Substitutions in a minibinder against PilT

The target was the twitching motility protein PilT from Pseudomonadota, possibly a single domain of it.

Target sequence: MSVVVMDASALLALLLKEPGAALVRSHLDDAAMTTVNLAEVVSYYAKQGLPRLSIEALLKPFPIEIIPVDIDLSYDAGMLRPLTLAGGLSLGDRCCLALARRMNRPALTGERRWPEIAEAAGVRVELIR

Starting binder sequence: MSEEVKKVKSELMDERIDLVAETHKILQKGRKTGKINRKEVEEIKSRLISAIEEAAKYPELKELKDDFIGLMKVFLDIDKKFKVV

A model of the two together, with the target as the first chain:
């Protein structure tokens, strides 16, 4: 049962041993992530030249619940744009917030501007750093 | 699963997380310079072998053992991609 929803920045902090990695590690067994945010993490390694099978091998052991962005979540993420317009949140960021709101769970992120923006969306934010 | 095996599993997962970060560092060096350090690569391979051997002691940890083997394959792909010096 997932108790936080993480974005790509949170997972990358763990994978790269950036500040906040220990907090992310503490949530690995009870975290969820959307397929769009997964695509962002995969894109990071793909830009580095790793083939798909290597990226799968790197990521497979992490017991993060991967949630497909379905039609309803797509509308929810889109509807967040007016509330987050001034903050410049990406589509991936809005998918993360929409899932967190759907699950009534906090969003876990490295993005410092999220707490203020997410309040308007009714989402609690836990900063990893 | 016994408390001993749970502790071993947690320690090996922490080691795997560390080794994933080392994979990133080696990949970055290779991309920046076209070269990767043979001593660093062999050290990581040695840590992977040790982790595989430790996991192999416990049938309950077969999946984790296979996950370390998967990471070894990633390092082998990196060896092929850059000049090892």

All structures and outcomes here were computed predictions of the binding interface, not measurements.

The R31I variant was predicted to bind less strongly than the starting sequence, which remained the parent. In the binder's first helix, R31 had hydrogen-bonded to the backbone of target K47 and Q48. Isoleucine still touched Q48, and binder Q28 gained a hydrogen bond there, but a short nonpolar side chain may have been a poor replacement for arginine.

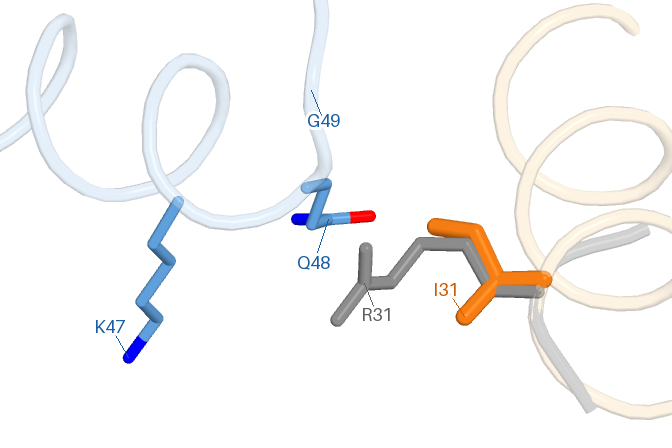
R31I near target K47, Q48 and G49, with the old side chain gray, the new one orange and target residues blue. Each close-up shows one of several predicted models, with close polar atoms joined by dashes; the description keeps to bonds found in a majority of the models.

Due to F68V, the predicted interaction was reinforced, and this variant became the parent sequence. Neither side chain at this third-helix position consistently reached the target, and binder A21 lost contact with target K17, so the contacts did not explain the gain.

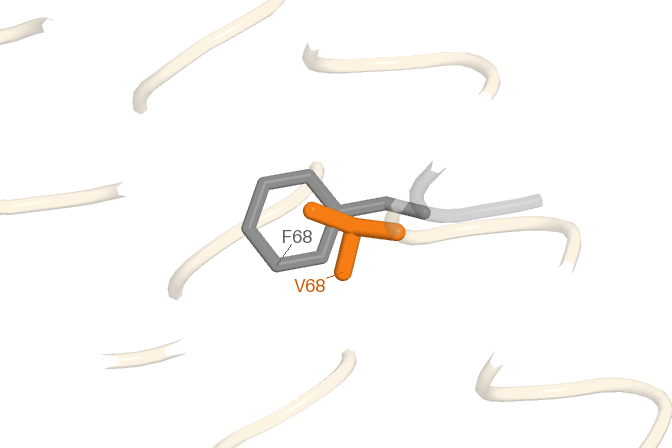
F68V, with no target residue close enough to draw.

Next came R16W/E43K, which tended to worsen modelled binding and was dropped. In the first helix, tryptophan traded arginine's hydrogen bond to the target A57 backbone for one to L58, and lay against L58, P61 and F62. Binder I17, A21 and L27 lost contacts, while S10 and M13 gained them with target R25. Position 43, in the second helix, stayed off the interface. Neither substitution could be blamed alone.

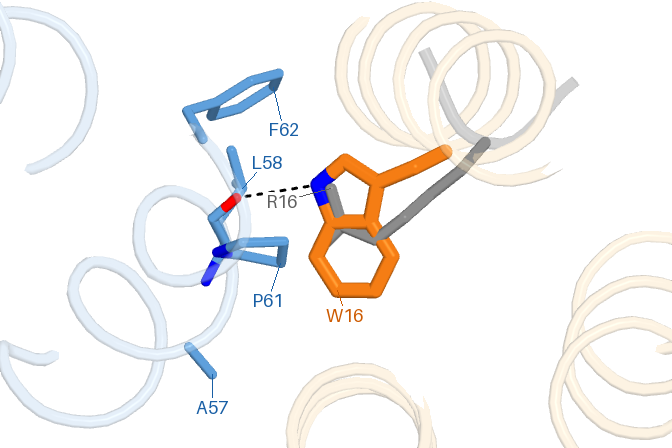
R16W near target A57, L58, P61 and F62.

The model predicted greatly impaired binding for R31Q/D77E, and the parent sequence was kept. Glutamine preserved arginine's hydrogen bond to the target Q48 backbone, and E77, in the third helix, hydrogen-bonded to target S54, which aspartate had only grazed. These contacts did not account for the decline.

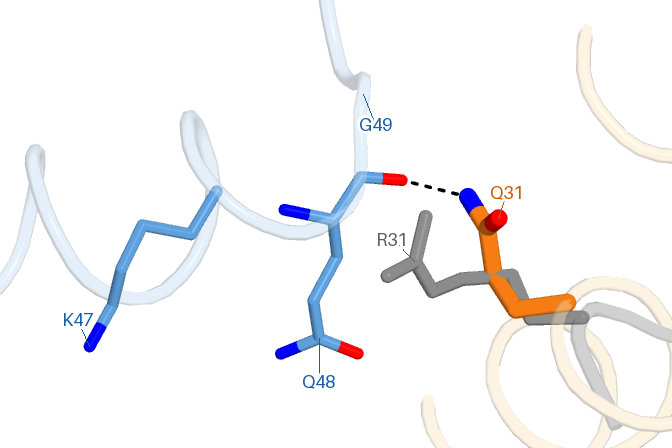
R31Q near target K47, Q48 and G49.

Adding E22S was expected to make binding much weaker, so it was discarded. Neither residue had a lasting target contact. Serine favors helices less than glutamate and might have unsettled the first helix, but the contacts offered no explanation.

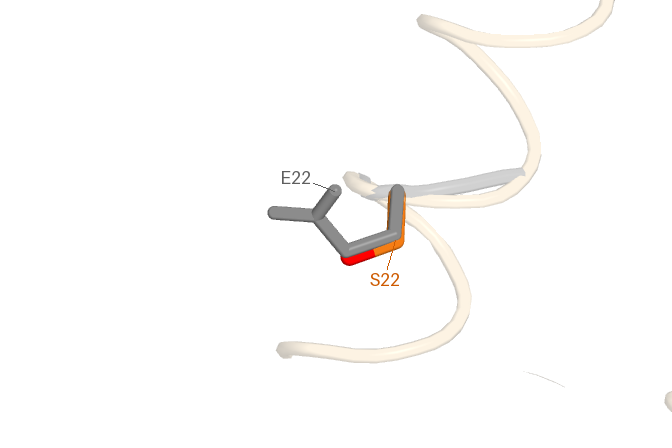
E22S, with no target residue within drawing range.

The Q28E/V74I variant was predicted to bind less strongly and was set aside. Binder position 28 still only brushed target Q48, and I74, in the third helix, met target S54 and L58 as valine had. Binder R31 moved its hydrogen bond from the Q48 backbone to the side chain. The added charge or bulk could have been responsible.

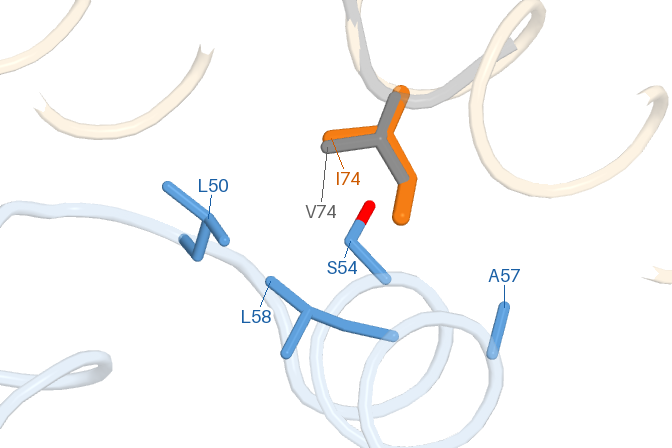
V74I near target L50, S54, A57 and L58.

With H24L, the modelled interaction was undermined, and histidine was retained. In the first helix, H24 had rested against target L16 and Y44 and hydrogen-bonded to Y44. Leucine touched only target Y45, suggesting that this position needed a polar partner for the Y44 hydroxyl.

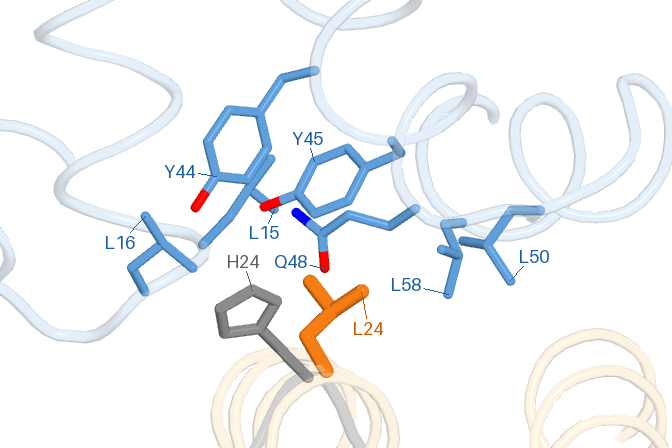
H24L near target L15, L16, Y44, Y45, Q48, L50 and L58.

L27H/D67E tended to worsen predicted binding greatly and was rejected. Binder L27, in the first helix, had lain against target Q48 and L50, while D67, in the third, had touched target P61 and formed a salt bridge with K60. The variant could not be placed reliably on the target, so its contacts and the responsible substitution were unknown.

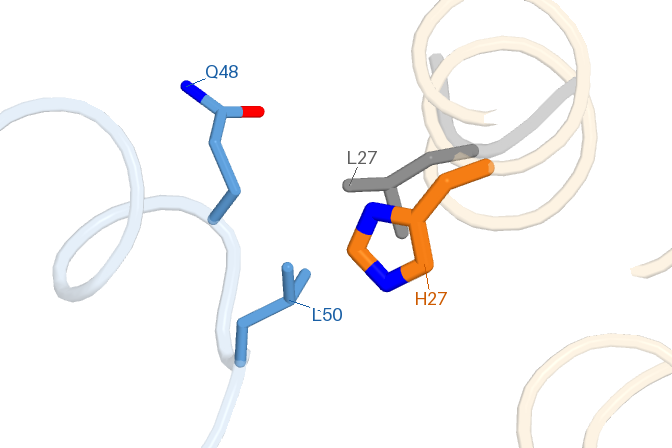
L27H near target Q48 and L50.

For D67M, the model predicted greatly impaired binding, and the parent sequence stood. Methionine kept the contact with target P61 but lost the salt bridge to K60. A long nonpolar side chain may have been ill suited to a position beside that charged lysine.

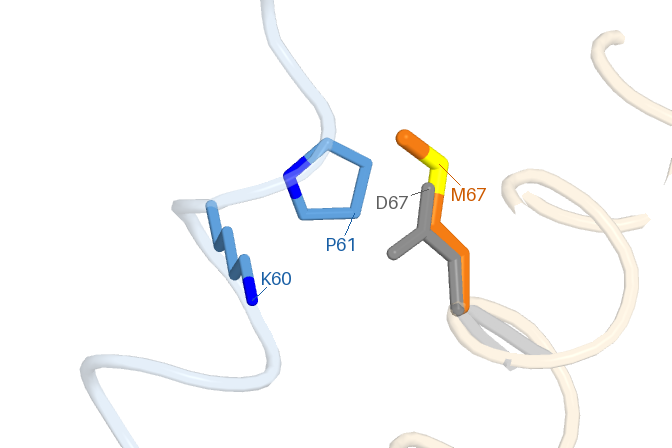
D67M near target K60 and P61.

Adding S10N/H24D was expected to make binding tighter, and both were carried forward. N10, in the first helix, only skimmed target R25, as serine had. D24 kept histidine's contacts with target L16 and Y44, including the hydrogen bond. Binder Q28 gained hydrogen bonds to target Y44 and Q48, and binder M13 reached target F62. The richer polar network plausibly helped, though neither substitution was tested alone.

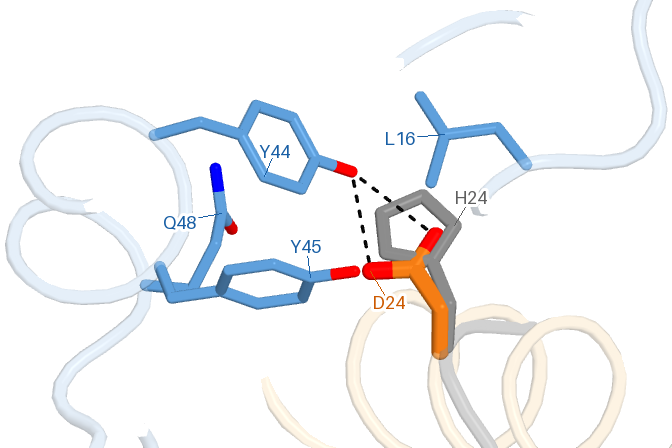
H24D near target L16, Y44, Y45 and Q48.

The R16K/D24T variant was predicted to bind less strongly and was not kept. Lysine hydrogen-bonded to the backbone of target P61 instead of A57 and L58. Threonine shifted its hydrogen bond from target Y44 to Y45. Binder M13 left target P61 and F62, and Q28 lost its bond to target Q48. Either rerouted hydrogen bond could have contributed.

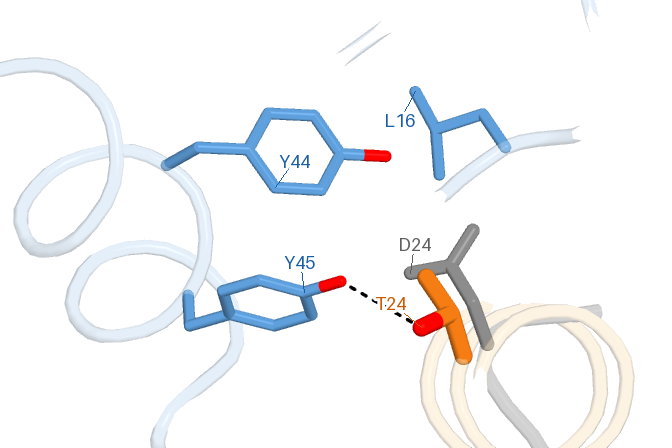
D24T near target L16, Y44 and Y45.

With E63Q, the predicted interaction was essentially undisturbed, and the parent sequence stayed. In the third helix, E63 had been marginally in touch with target K60, and glutamine made no regular contact. Binder D67 lost its salt bridge to K60, and M13 left target P61 and F62, suggesting that these contacts were dispensable here.

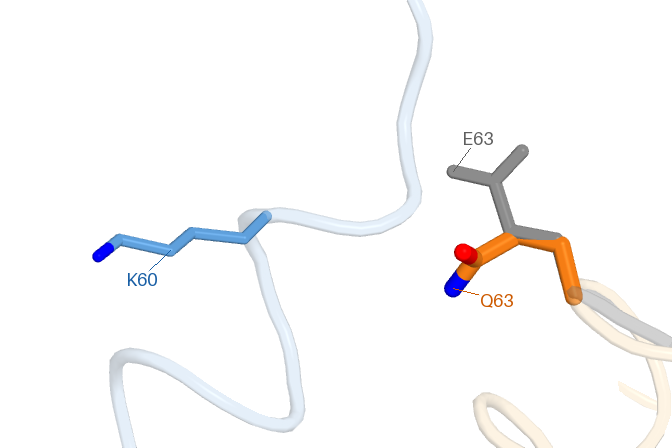
E63Q near target K60.

Then came Q28D/E63Y, which tended to worsen modelled binding and was dropped. The shorter D28 lost glutamine's hydrogen bonds to target Y44 and Q48, and Y63 stayed clear of the target. Binder M13 and D67 lost the same contacts as with E63Q, which pointed toward position 28 without clearing the tyrosine.

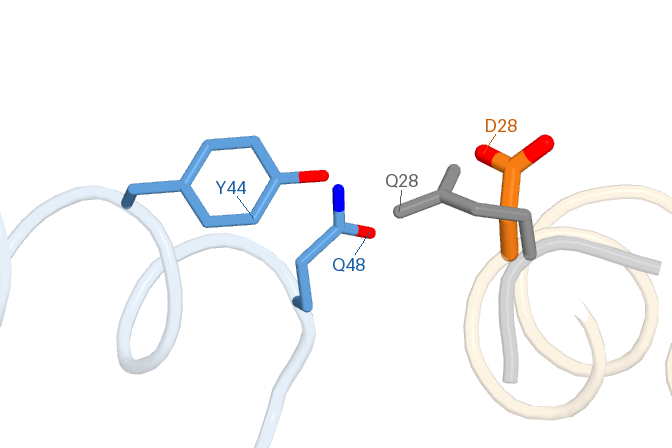
Q28D near target Y44 and Q48.

The model predicted improved binding for R16Y/L64F, making it the new parent sequence. Tyrosine kept the hydrogen bond to the target L58 backbone, lost that to A57, and lay against F62 as well as P61. F64, in the third helix, just reached target P61. Binder N10 gained a backbone hydrogen bond to target R25 and M13 met target L28, while Q28 lost its bond to Q48. An aromatic ring may have suited this nonpolar patch, but tryptophan had made similar contacts in a poorer variant, so the credit belonged to the pair.

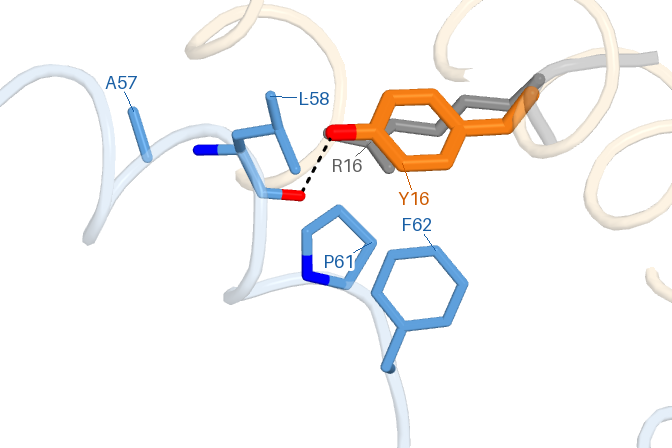
R16Y near target A57, L58, P61 and F62.

Adding D67Q/L71M was expected to leave binding about the same, and neither was adopted. Q67 still touched target K60 and P61 without the salt bridge, and M71, in the third helix, covered target L58 as leucine had. Set beside D67M, this suggested that polarity at position 67 mattered more than charge.

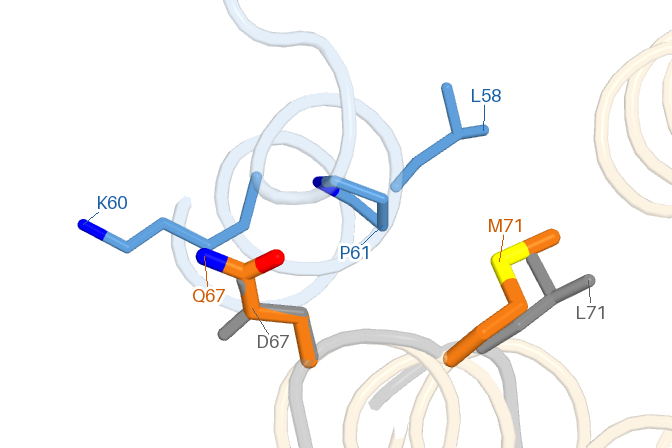
D67Q/L71M near target L58, K60 and P61.

The A21S/D24E variant was predicted to bind about as strongly, leaving the parent sequence in place. In the first helix, S21 kept alanine's contact with target K17 but not L16. E24 reproduced the contacts of aspartate, including the hydrogen bond to target Y44, so either acid seemed able to serve.

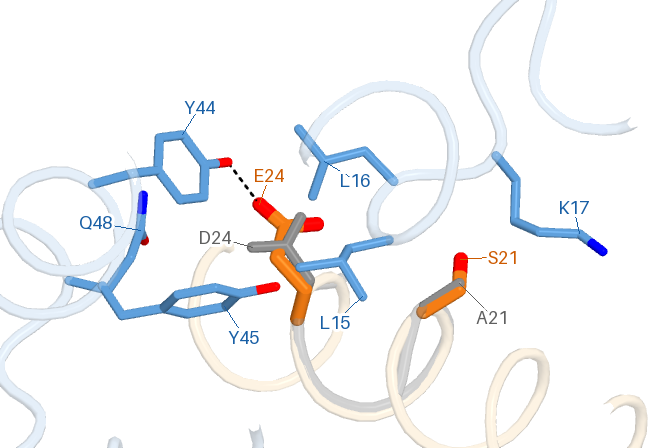
A21S/D24E near target L15, L16, K17, Y44, Y45 and Q48.

With N10S/K29E, the modelled interaction was largely undisturbed, and the pair was not taken up. Serine kept the backbone hydrogen bond to target R25 and added one through its side chain, without evident benefit. Binder position 29 stayed away from the target with either charge.

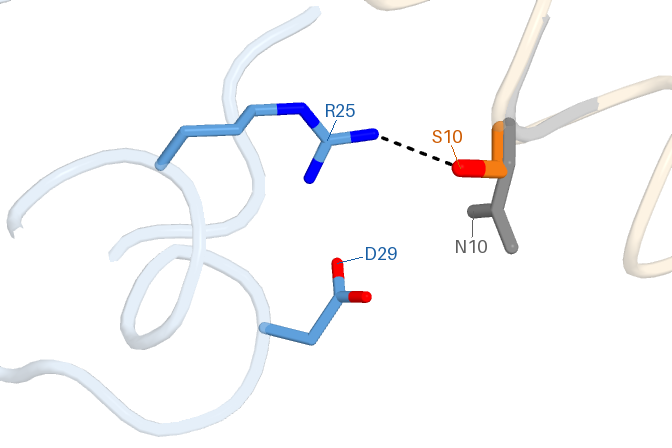
N10S near target R25 and D29.

A21S alone tended to leave predicted binding as it was, and alanine was retained. Serine again touched target K17 but not L16, implying that this small contact with L16 contributed little.

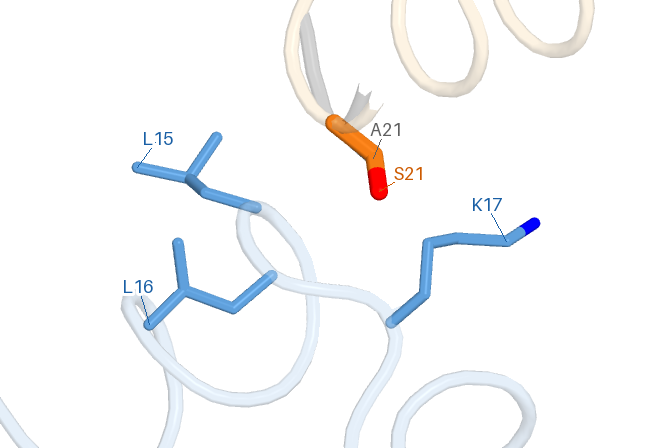
A21S near target L15, L16 and K17.

The best design was S10N/R16Y/H24D/L64F/F68V, which had a confidently modelled interface and far better predicted binding than the start.

Final binder sequence: MSEEVKKVKNELMDEYIDLVAETDKILQKGRKTGKINRKEVEEIKSRLISAIEEAAKYPELKEFKDDVIGLMKVFLDIDKKFKVV

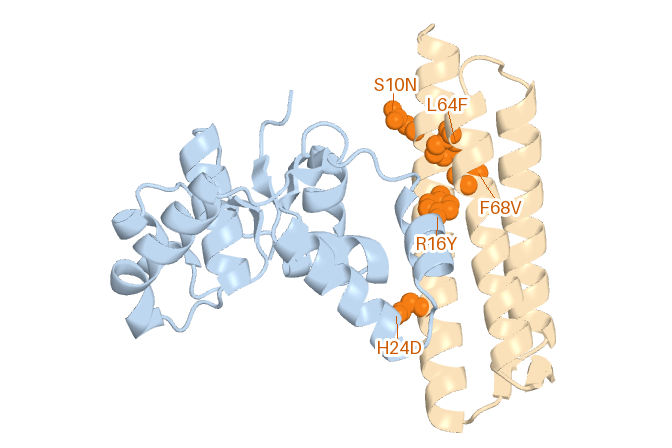
The final complex, with the target pale blue, the binder pale orange and side chains that differ from the start as orange spheres.

Overall, the predictions favored a first helix with nonpolar contacts framed by polar ones. Binder M13, Y16, I17 and V20 covered the patch formed by target L14, L15, L28, L58, P61 and F62, and L27 met target L50. Binder D14 and D18 paired with target R25 and K17, though of these residues only positions 16 and 27 were varied. Position 24 did best with aspartate or glutamate hydrogen-bonded to target Y44, accompanied by glutamine at 28. Arginine was preferred at 31, beside target K47 and Q48, despite the nearby like charge.

On the third helix, the predictions favored a polar aspartate or glutamine at 67 beside target K60, valine over phenylalanine at 68 near target P61, and leucine or methionine at 71 over target L58. They argued against nonpolar replacements at binder positions 24, 31 and 67, and against serine at 22, even though that position lay off the interface. Acids at 28 and tryptophan or lysine at 16 appeared only in poorer double variants, so the case against them was less certain.